A tyrosine that follows a cysteine and a proline in a loop is the most distinctive residue of this site on a DUF427-domain-containing protein from Dothideomycetes. The binder was an antibody Fv. Every complex described here was computed, and every effect on binding was judged from those models without measurement.

Target sequence: MPIATALVNGHIVASTTTPETVDGNLYFPPSSLTKSYFTPTDTKTHCPYKGDASYYTITTNNTEVKDAAWYYPEPRAGFEKIKGYVAFYKGKAGVEVKNE

Starting Fv: VH: EVQLVESGGGLVQPKGSLKLSCAASGFTFSDANMNWVRQAPGKGLEWVARIQNKLQGSVTYYADSVKDRFTISRDDSQSMLYLQMNNLKTEDTAMYYCVRFLGDYWGQGTSVTVSS VL: DIQMTQSPASLSASVGETVTITCRASGNVKGELAWFQQKQGKSPQLLVYNAKYLFDGVPSRFSGSGSGTQYSLKINSLQPEDFGSYYCQHSYLNQRTFGGGTKLEIK

In silico complex, binder last:
Amino acid sequence: MPIATALVNGHIVASTTTPETVDGNLYFPPSSLTKSYFTPTDTKTHCPYKGDASYYTITTNNTEVKDAAWYYPEPRAGFEKIKGYVAFYKGKAGVEVKNE
Amino acid sequence: EVQLVESGGGLVQPKGSLKLSCAASGFTFSDANMNWVRQAPGKGLEWVARIQNKLQGSVTYYADSVKDRFTISRDDSQSMLYLQMNNLKTEDTAMYYCVRFLGDYWGQGTSVTVSS
Amino acid sequence: DIQMTQSPASLSASVGETVTITCRASGNVKGELAWFQQKQGKSPQLLVYNAKYLFDGVPSRFSGSGSGTQYSLKINSLQPEDFGSYYCQHSYLNQRTFGGGTKLEIK
Repeated sequence: MPIATALVNGHIVASTTTPETVDGNLYFPPSSLTKSYFTPTDTKTHCPYKGDASYYTITTNNTEVKDAAWYYPEPRAGFEKIKGYVAFYKGKAGVEVKNE
Repeated sequence: EVQLVESGGGLVQPKGSLKLSCAASGFTFSDANMNWVRQAPGKGLEWVARIQNKLQGSVTYYADSVKDRFTISRDDSQSMLYLQMNNLKTEDTAMYYCVRFLGDYWGQGTSVTVSS
Repeated sequence: DIQMTQSPASLSASVGETVTITCRASGNVKGELAWFQQKQGKSPQLLVYNAKYLFDGVPSRFSGSGSGTQYSLKINSLQPEDFGSYYCQHSYLNQRTFGGGTKLEIK
């Protein structure tokens, strides 16, 4: 049974066997986060399909990755399954997502 | 007002190369997943390539028919999407559309003709 | 890869009629399916996303339905502006595949 895992600078920040997949991205349930690593930011982006995304900065002790993860607190119709779920910004250095 | 304006089409010989451009305005380009979709004369729509938004790492995906010959890229500072087309074949003849996200906005298209 | 088979390839109908266009996927696309309209000489426009949700500004006479491998677009009470070509597209995972299209013509 595969385990979805998000790592930031080598630290596991989320792990679950029940991710959602939307548009090719893994979305982690809020309960799967090690929340002490996550700090909400004021960054917002808009998707005409999913709605407005909010972001977390992830800090692993001495290292900070700004806006390293996103979530949709109030997704538009059709995306209810990812409400509050967290996806990770694979394009930032130090951010890794696996599903093995 | 969202605008997508394609350019760079034209007549090219088989095995030649061509680079298409799409100038985007009226939205935050770096937030958008972008696609190229083509339509051969009198035929249906065919997806060509996709590039994810900057925050998701600009990861690229290609249709099997163009894999290893075409390269999609983006310049977020200039709000430009590109399609580099190499080793062109007559079956690549089509109108090429720049498409935002899953298709909420489409450009007017740029025409590519691959003919001897 | 998941293939899309769209039917019919062409359809003639009169203003005021109701028509249905179908798409069948060769595998489960989990409802990640869109419908597009393309009028002659124009770029396509999005009608429906995620199988059944109307995109902003699309008239309520359009409706989408389906799940798994079978999907439909229904157009109630056809209007003159509805004639043109229609395409389904799945967006499951990292794939994007259009159906072959349906040309809707005035009878």

Numbering runs sequentially along each chain and follows no antibody scheme. At the start, that tyrosine, target Y49, lay between CDR-H3 and the light-chain framework. Each trial was made on, and compared with, the best design so far, called the reference.

The first trial made heavy-chain F101->D in CDR-H3, where the phenylalanine had rested against target C47, P48 and Y49. The variant was predicted to be a worse binder than the reference. It yielded no reliable pose, but a carboxylate was probably a poor partner for this largely nonpolar patch.

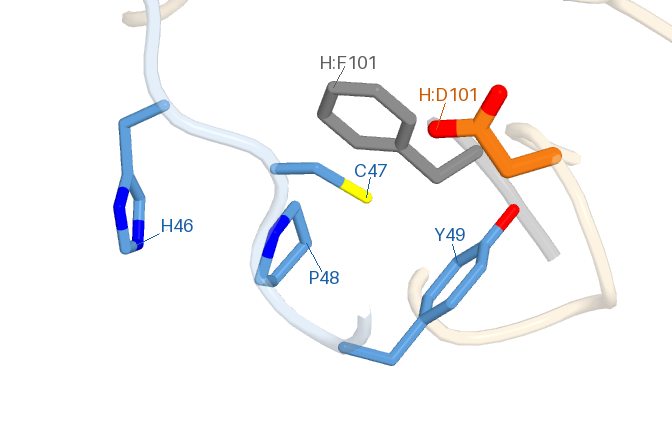
Heavy-chain F101->D beside target H46, C47, P48 and Y49, with the old side chain gray, the new one orange and the target blue. The close-ups each come from a single predicted structure, whose polar contacts are dashed; the text goes by what most predictions agree on, which may be fewer bonds.

Heavy-chain F101->K replaced the same ring with a flexible cation. Checked in silico, it looked like a downgrade. The pose was again uncertain, and the failure of both charges suggested that the lost ring mattered more than the sign.

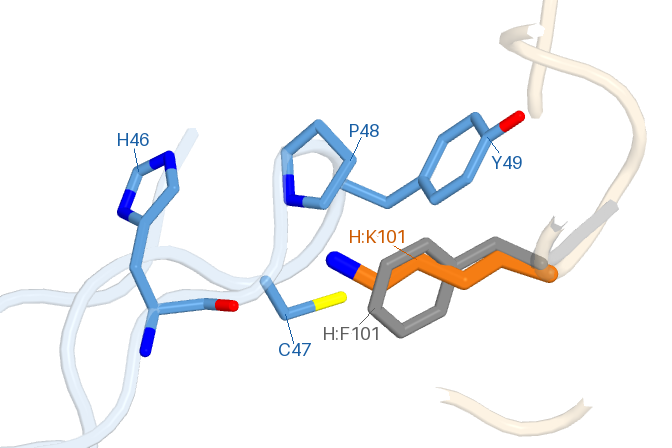
Heavy-chain F101->K, laid onto the reference pose, near target H46 to Y49.

Heavy-chain D104->I was paired with light-chain N50->Y. The CDR-H3 aspartate had touched target P48 and hydrogen-bonded through its backbone to target Y49, while the CDR-L2 asparagine had bonded to the backbone of target G78 and touched F79. The pair hurt predicted binding. Without a dependable pose or separate variants, neither mutation could be blamed alone.

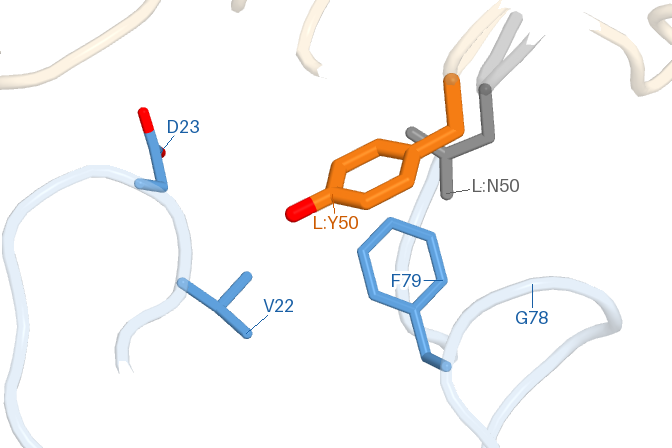
Light-chain N50->Y near target V22, D23, G78 and F79.

Light-chain Y53->M changed a CDR-L2 ring that lay against target A77 and G78. The models rated the variant about as potent as the reference, which was retained. Methionine covered the same residues, so an aromatic ring seemed unnecessary. Heavy-chain D104 and light-chain F55 gained packing against target Y49, while light-chain Y49 lost its hydrogen bond to the backbone of target A77.

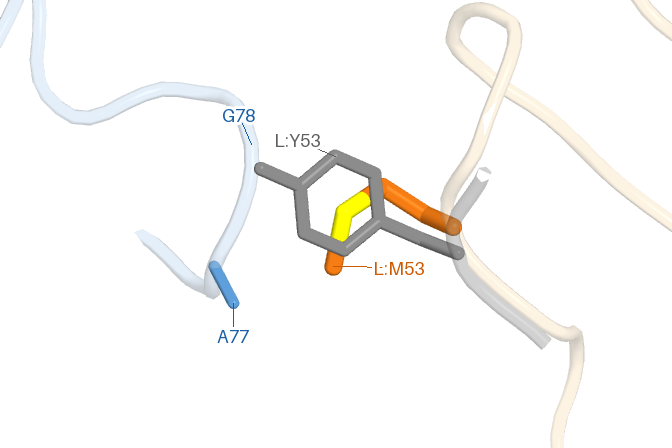
Light-chain Y53->M beside target A77 and G78.

Heavy-chain L102->T altered a CDR-H3 leucine that touched target Y49. With it applied, predicted binding was roughly maintained, and the reference stood. Threonine kept the contact and added a hydrogen bond to that tyrosine, perhaps just repaying the cost of taking its hydroxyl out of water.

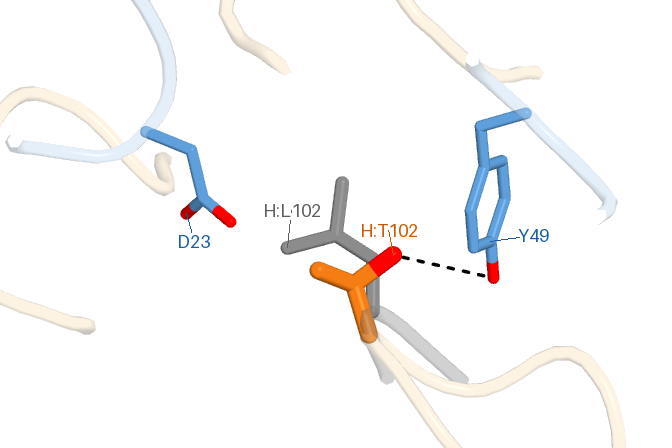
Heavy-chain L102->T with target D23 and Y49.

Heavy-chain N53->M changed a CDR-H2 residue that had no consistent contact with the target. It produced tighter modelled binding and was carried forward. Methionine reached target T45, and its longer, nonpolar side chain probably supplied packing that asparagine could not. Light-chain F55 also met target Y49, although that contact had appeared before without a net gain.

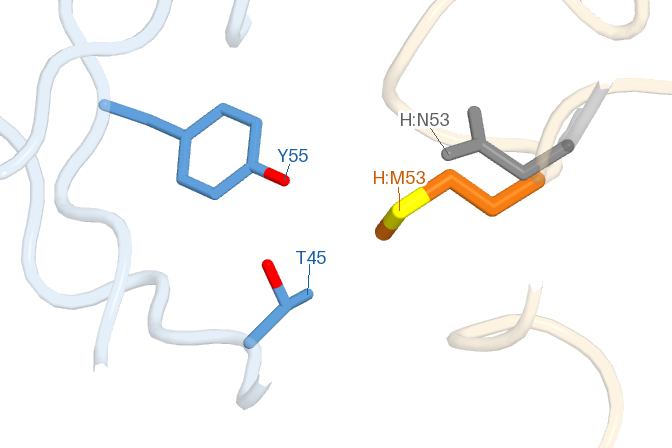
Heavy-chain N53->M near target T45 and Y55.

Heavy-chain F101->V put a small, branched hydrocarbon in place of the ring on target C47, P48 and Y49. The variant was predicted to be a far worse binder than the reference. No trustworthy pose emerged, but nonpolar character alone was apparently insufficient without phenylalanine's reach and flat face.

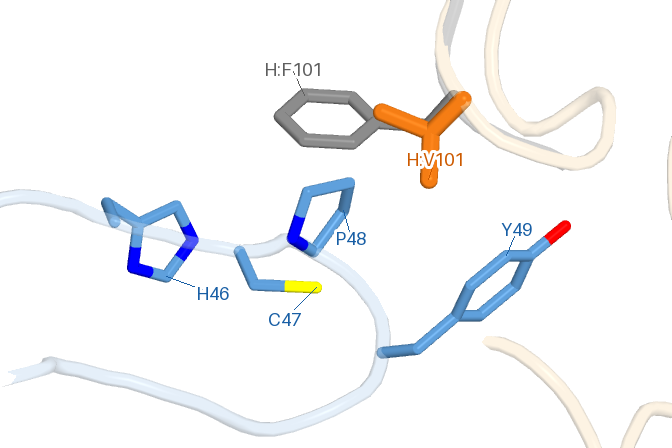
Heavy-chain F101->V beside target H46 to Y49.

Heavy-chain F101->P and D104->A together replaced that ring and the aspartate whose backbone bonded to target Y49. In silico, this looked like a severe downgrade. The complex could not be placed with confidence. Proline may have distorted CDR-H3 besides removing the ring, though the two mutations were not separated.

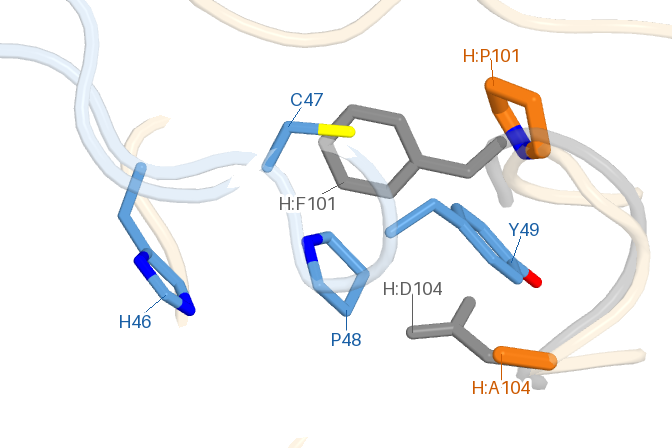
Heavy-chain F101->P and D104->A, laid onto the reference pose, near target H46 to Y49.

Light-chain K30->R in CDR-L1 came with light-chain S91->A in CDR-L3, and neither original residue had steadily touched the target. The pair helped computed binding and entered the reference. The new side chains made no steady contact either, but heavy-chain R50 and Q52 gained hydrogen bonds to the backbone of target D23, and light-chain E32 formed a salt bridge with target K81. The effect was presumably indirect, perhaps a reseating of the loops, and could not be assigned to either mutation.

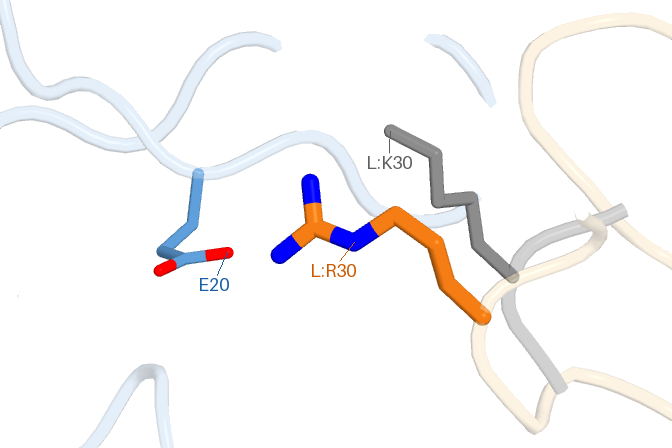
Light-chain K30->R with target E20.

Heavy-chain F101->S was combined with light-chain E32->L, replacing the ring on target C47, P48 and Y49 and the CDR-L1 partner of target K81. The variant was predicted to bind less potently. Serine touched only target Y49, and leucine met target V22. Among other shifts, new contacts formed with target H46, P48 and K81, while heavy-chain Q52 released target D23 and light-chain L93 released target T21 and G24. Reduced packing, the broken salt bridge or both could have been responsible.

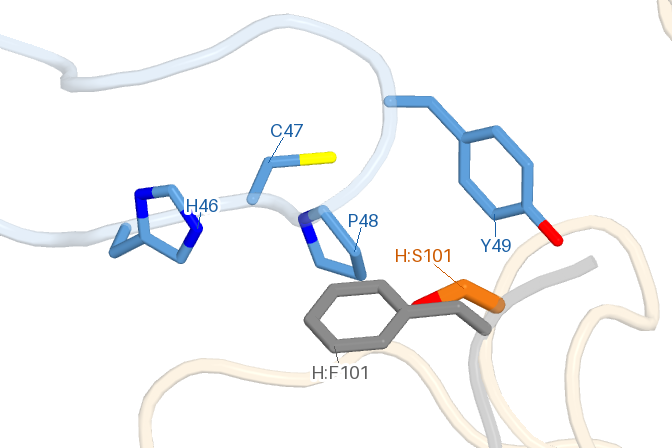
Heavy-chain F101->S beside target H46 to Y49.

Light-chain Y49->V changed a framework tyrosine that lay against target Y49 and F79 and bonded to the backbone of target A77. With it applied, predicted binding was greatly reduced. Valine still touched both rings but had no hydroxyl for the bond, and heavy-chain Q56 lost its hydrogen bond to target Y72. Since the A77 bond had vanished earlier at no net cost, the smaller packing surface was probably important.

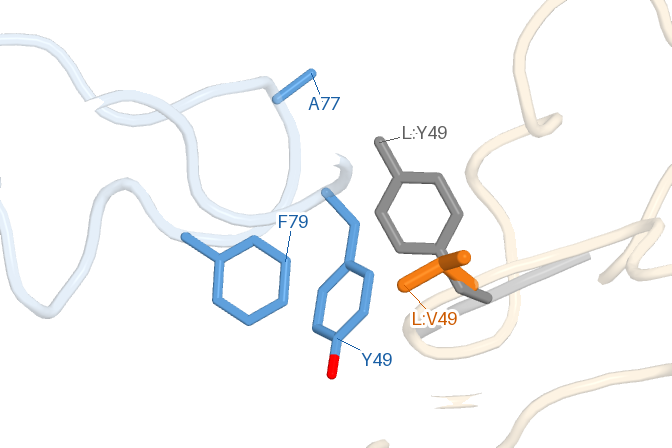
Light-chain Y49->V among target Y49, A77 and F79.

Heavy-chain F101->W enlarged the ring that covered target C47, P48 and Y49. It produced looser modelled binding than the reference. Tryptophan kept those partners, yet the bond from heavy-chain Q56 to target Y72 disappeared. The extra bulk may have shifted how the Fv sat.

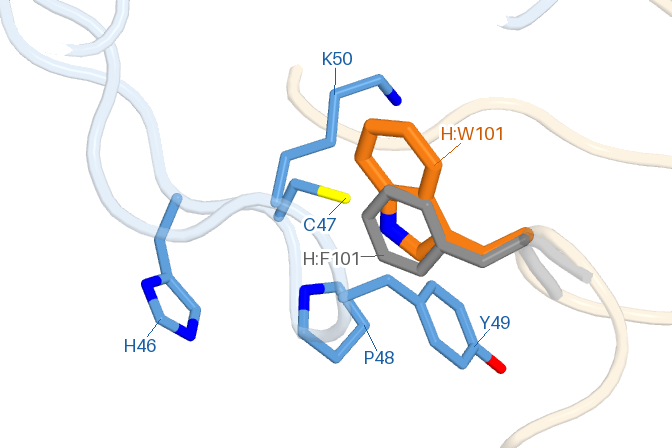
Heavy-chain F101->W beside target H46 to K50.

Heavy-chain L55->A shortened a CDR-H2 leucine that leaned on target Y55. The variant was computed to be a worse binder than the reference. Alanine still reached the tyrosine, presumably covering less of it, and heavy-chain Q52 lost a hydrogen bond to target N25.

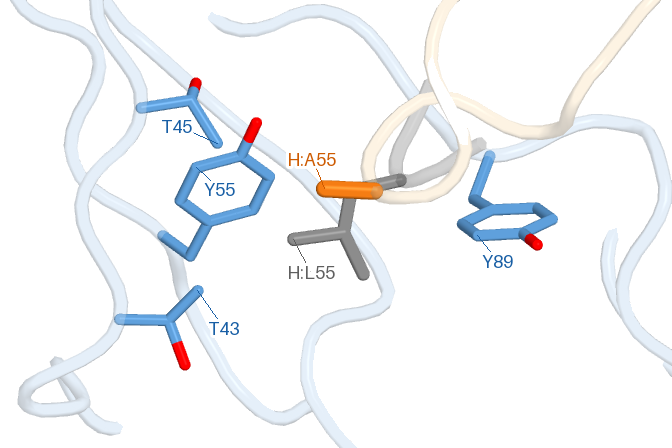
Heavy-chain L55->A near target T43, T45, Y55 and Y89.

Heavy-chain L55->F exchanged the same leucine on target Y55 for a ring. Checked in silico, it looked like a downgrade. Phenylalanine touched target T43 and T45 as well as Y55, but heavy-chain M53 lost target T45, and heavy-chain Q52 and Q56 lost their bonds to target N25 and Y55, respectively. The ring seemed to gain its contacts by displacing its neighbours.

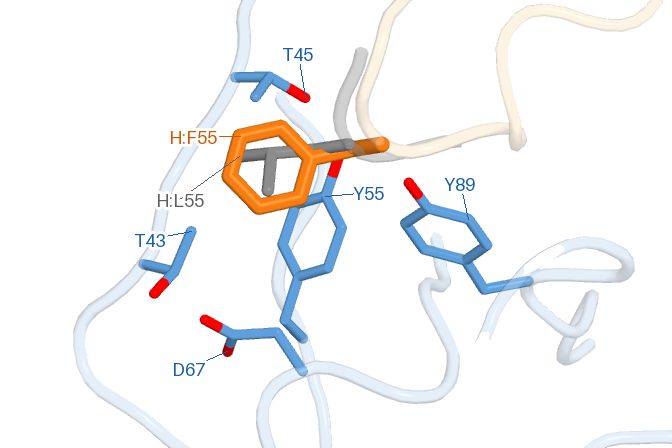
Heavy-chain L55->F near target T43, T45, Y55, D67 and Y89.

Light-chain L93->P changed a CDR-L3 leucine that touched target T21 and shared a backbone-to-backbone hydrogen bond with target G24. The mutation helped predicted binding and was kept. Proline gave up the T21 contact, but the backbone at this position now bonded to both target D23 and G24. Its ring may have held the loop in a shape suited to that pairing.

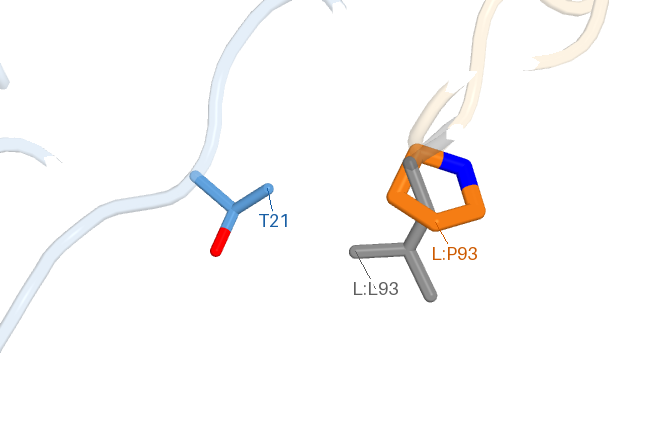
Light-chain L93->P beside target T21.

Light-chain R96->L replaced the CDR-L3 arginine that formed a salt bridge with target D23. The models rated the variant far less potent than the reference. Leucine found no steady partner, and heavy-chain R50 and Q52 also lost their hold on target D23. New contacts from heavy-chain L55 to target Y89 and heavy-chain D104 to target P48 did not compensate. The arginine probably anchored a polar network spanning both chains.

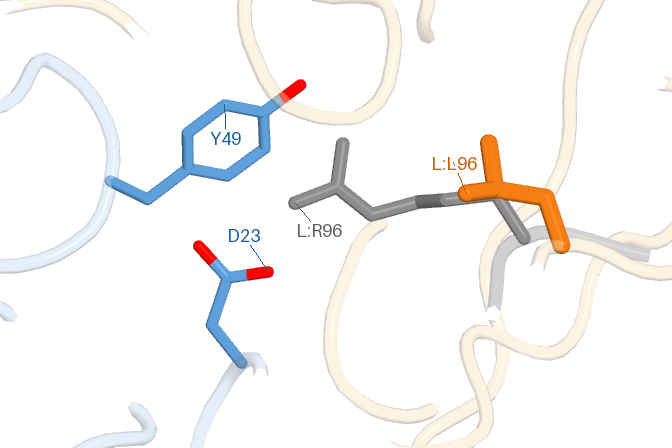
Light-chain R96->L with target D23 and Y49.

Heavy-chain L55->N put an amide of similar size in place of the leucine on target Y55. With it applied, computed binding was sharply reduced. Asparagine touched target T45 and Y55, while light-chain P93 lost its backbone bond to target D23. Taken with alanine and phenylalanine, this suggested that the position needed both moderate size and a nonpolar surface.

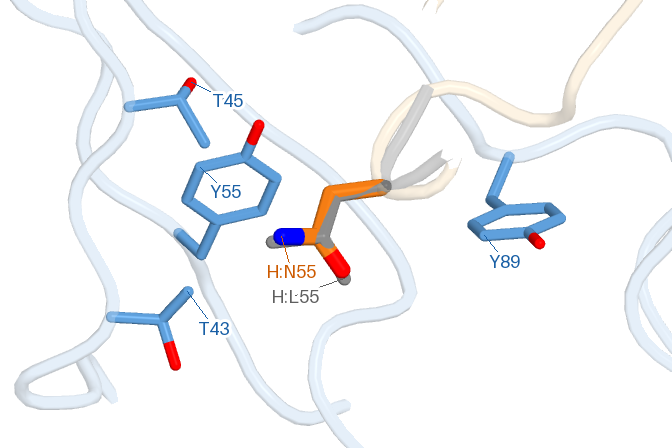
Heavy-chain L55->N near target T43, T45, Y55 and Y89.

The best design carried heavy-chain N53->M and light-chain K30->R, S91->A and L93->P. It was predicted to bind far better than the starting Fv, and its interface was modelled with confidence.

Final Fv: VH: EVQLVESGGGLVQPKGSLKLSCAASGFTFSDANMNWVRQAPGKGLEWVARIQMKLQGSVTYYADSVKDRFTISRDDSQSMLYLQMNNLKTEDTAMYYCVRFLGDYWGQGTSVTVSS VL: DIQMTQSPASLSASVGETVTITCRASGNVRGELAWFQQKQGKSPQLLVYNAKYLFDGVPSRFSGSGSGTQYSLKINSLQPEDFGSYYCQHAYPNQRTFGGGTKLEIK

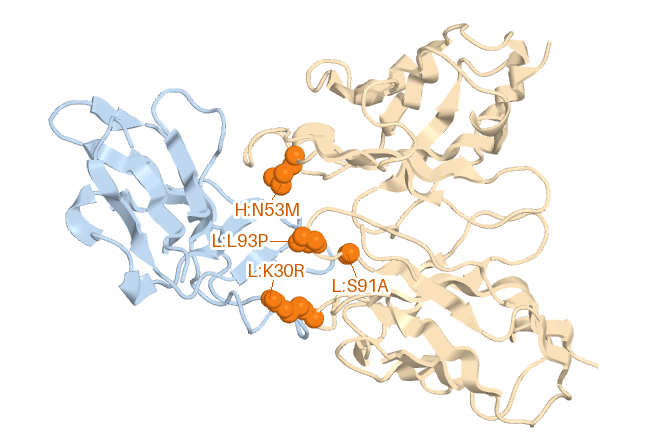
The final complex, with the target pale blue, the binder pale orange and the mutated side chains as orange spheres.

The predictions favored a binder that held target Y49 between aromatic residues: phenylalanine at heavy-chain 101, which also covered target C47 and P48, and tyrosine at light-chain 49, which also met target F79. At target D23 they favored a salt bridge from light-chain R96, supported by hydrogen bonds to the target backbone from heavy-chain R50 and Q52 and from the backbone of light-chain P93. Target T45 and Y55 were best served by the nonpolar side chains of heavy-chain M53 and L55. Light-chain R30 and A91 were favored as a pair, while light-chain 53 tolerated methionine and heavy-chain 102 tolerated threonine. The changes to avoid, by these predictions, were a charged, smaller or bulkier residue at heavy-chain 101, a small, aromatic or polar one at heavy-chain 55, loss of the ring at light-chain 49, and removal of the arginine at light-chain 96.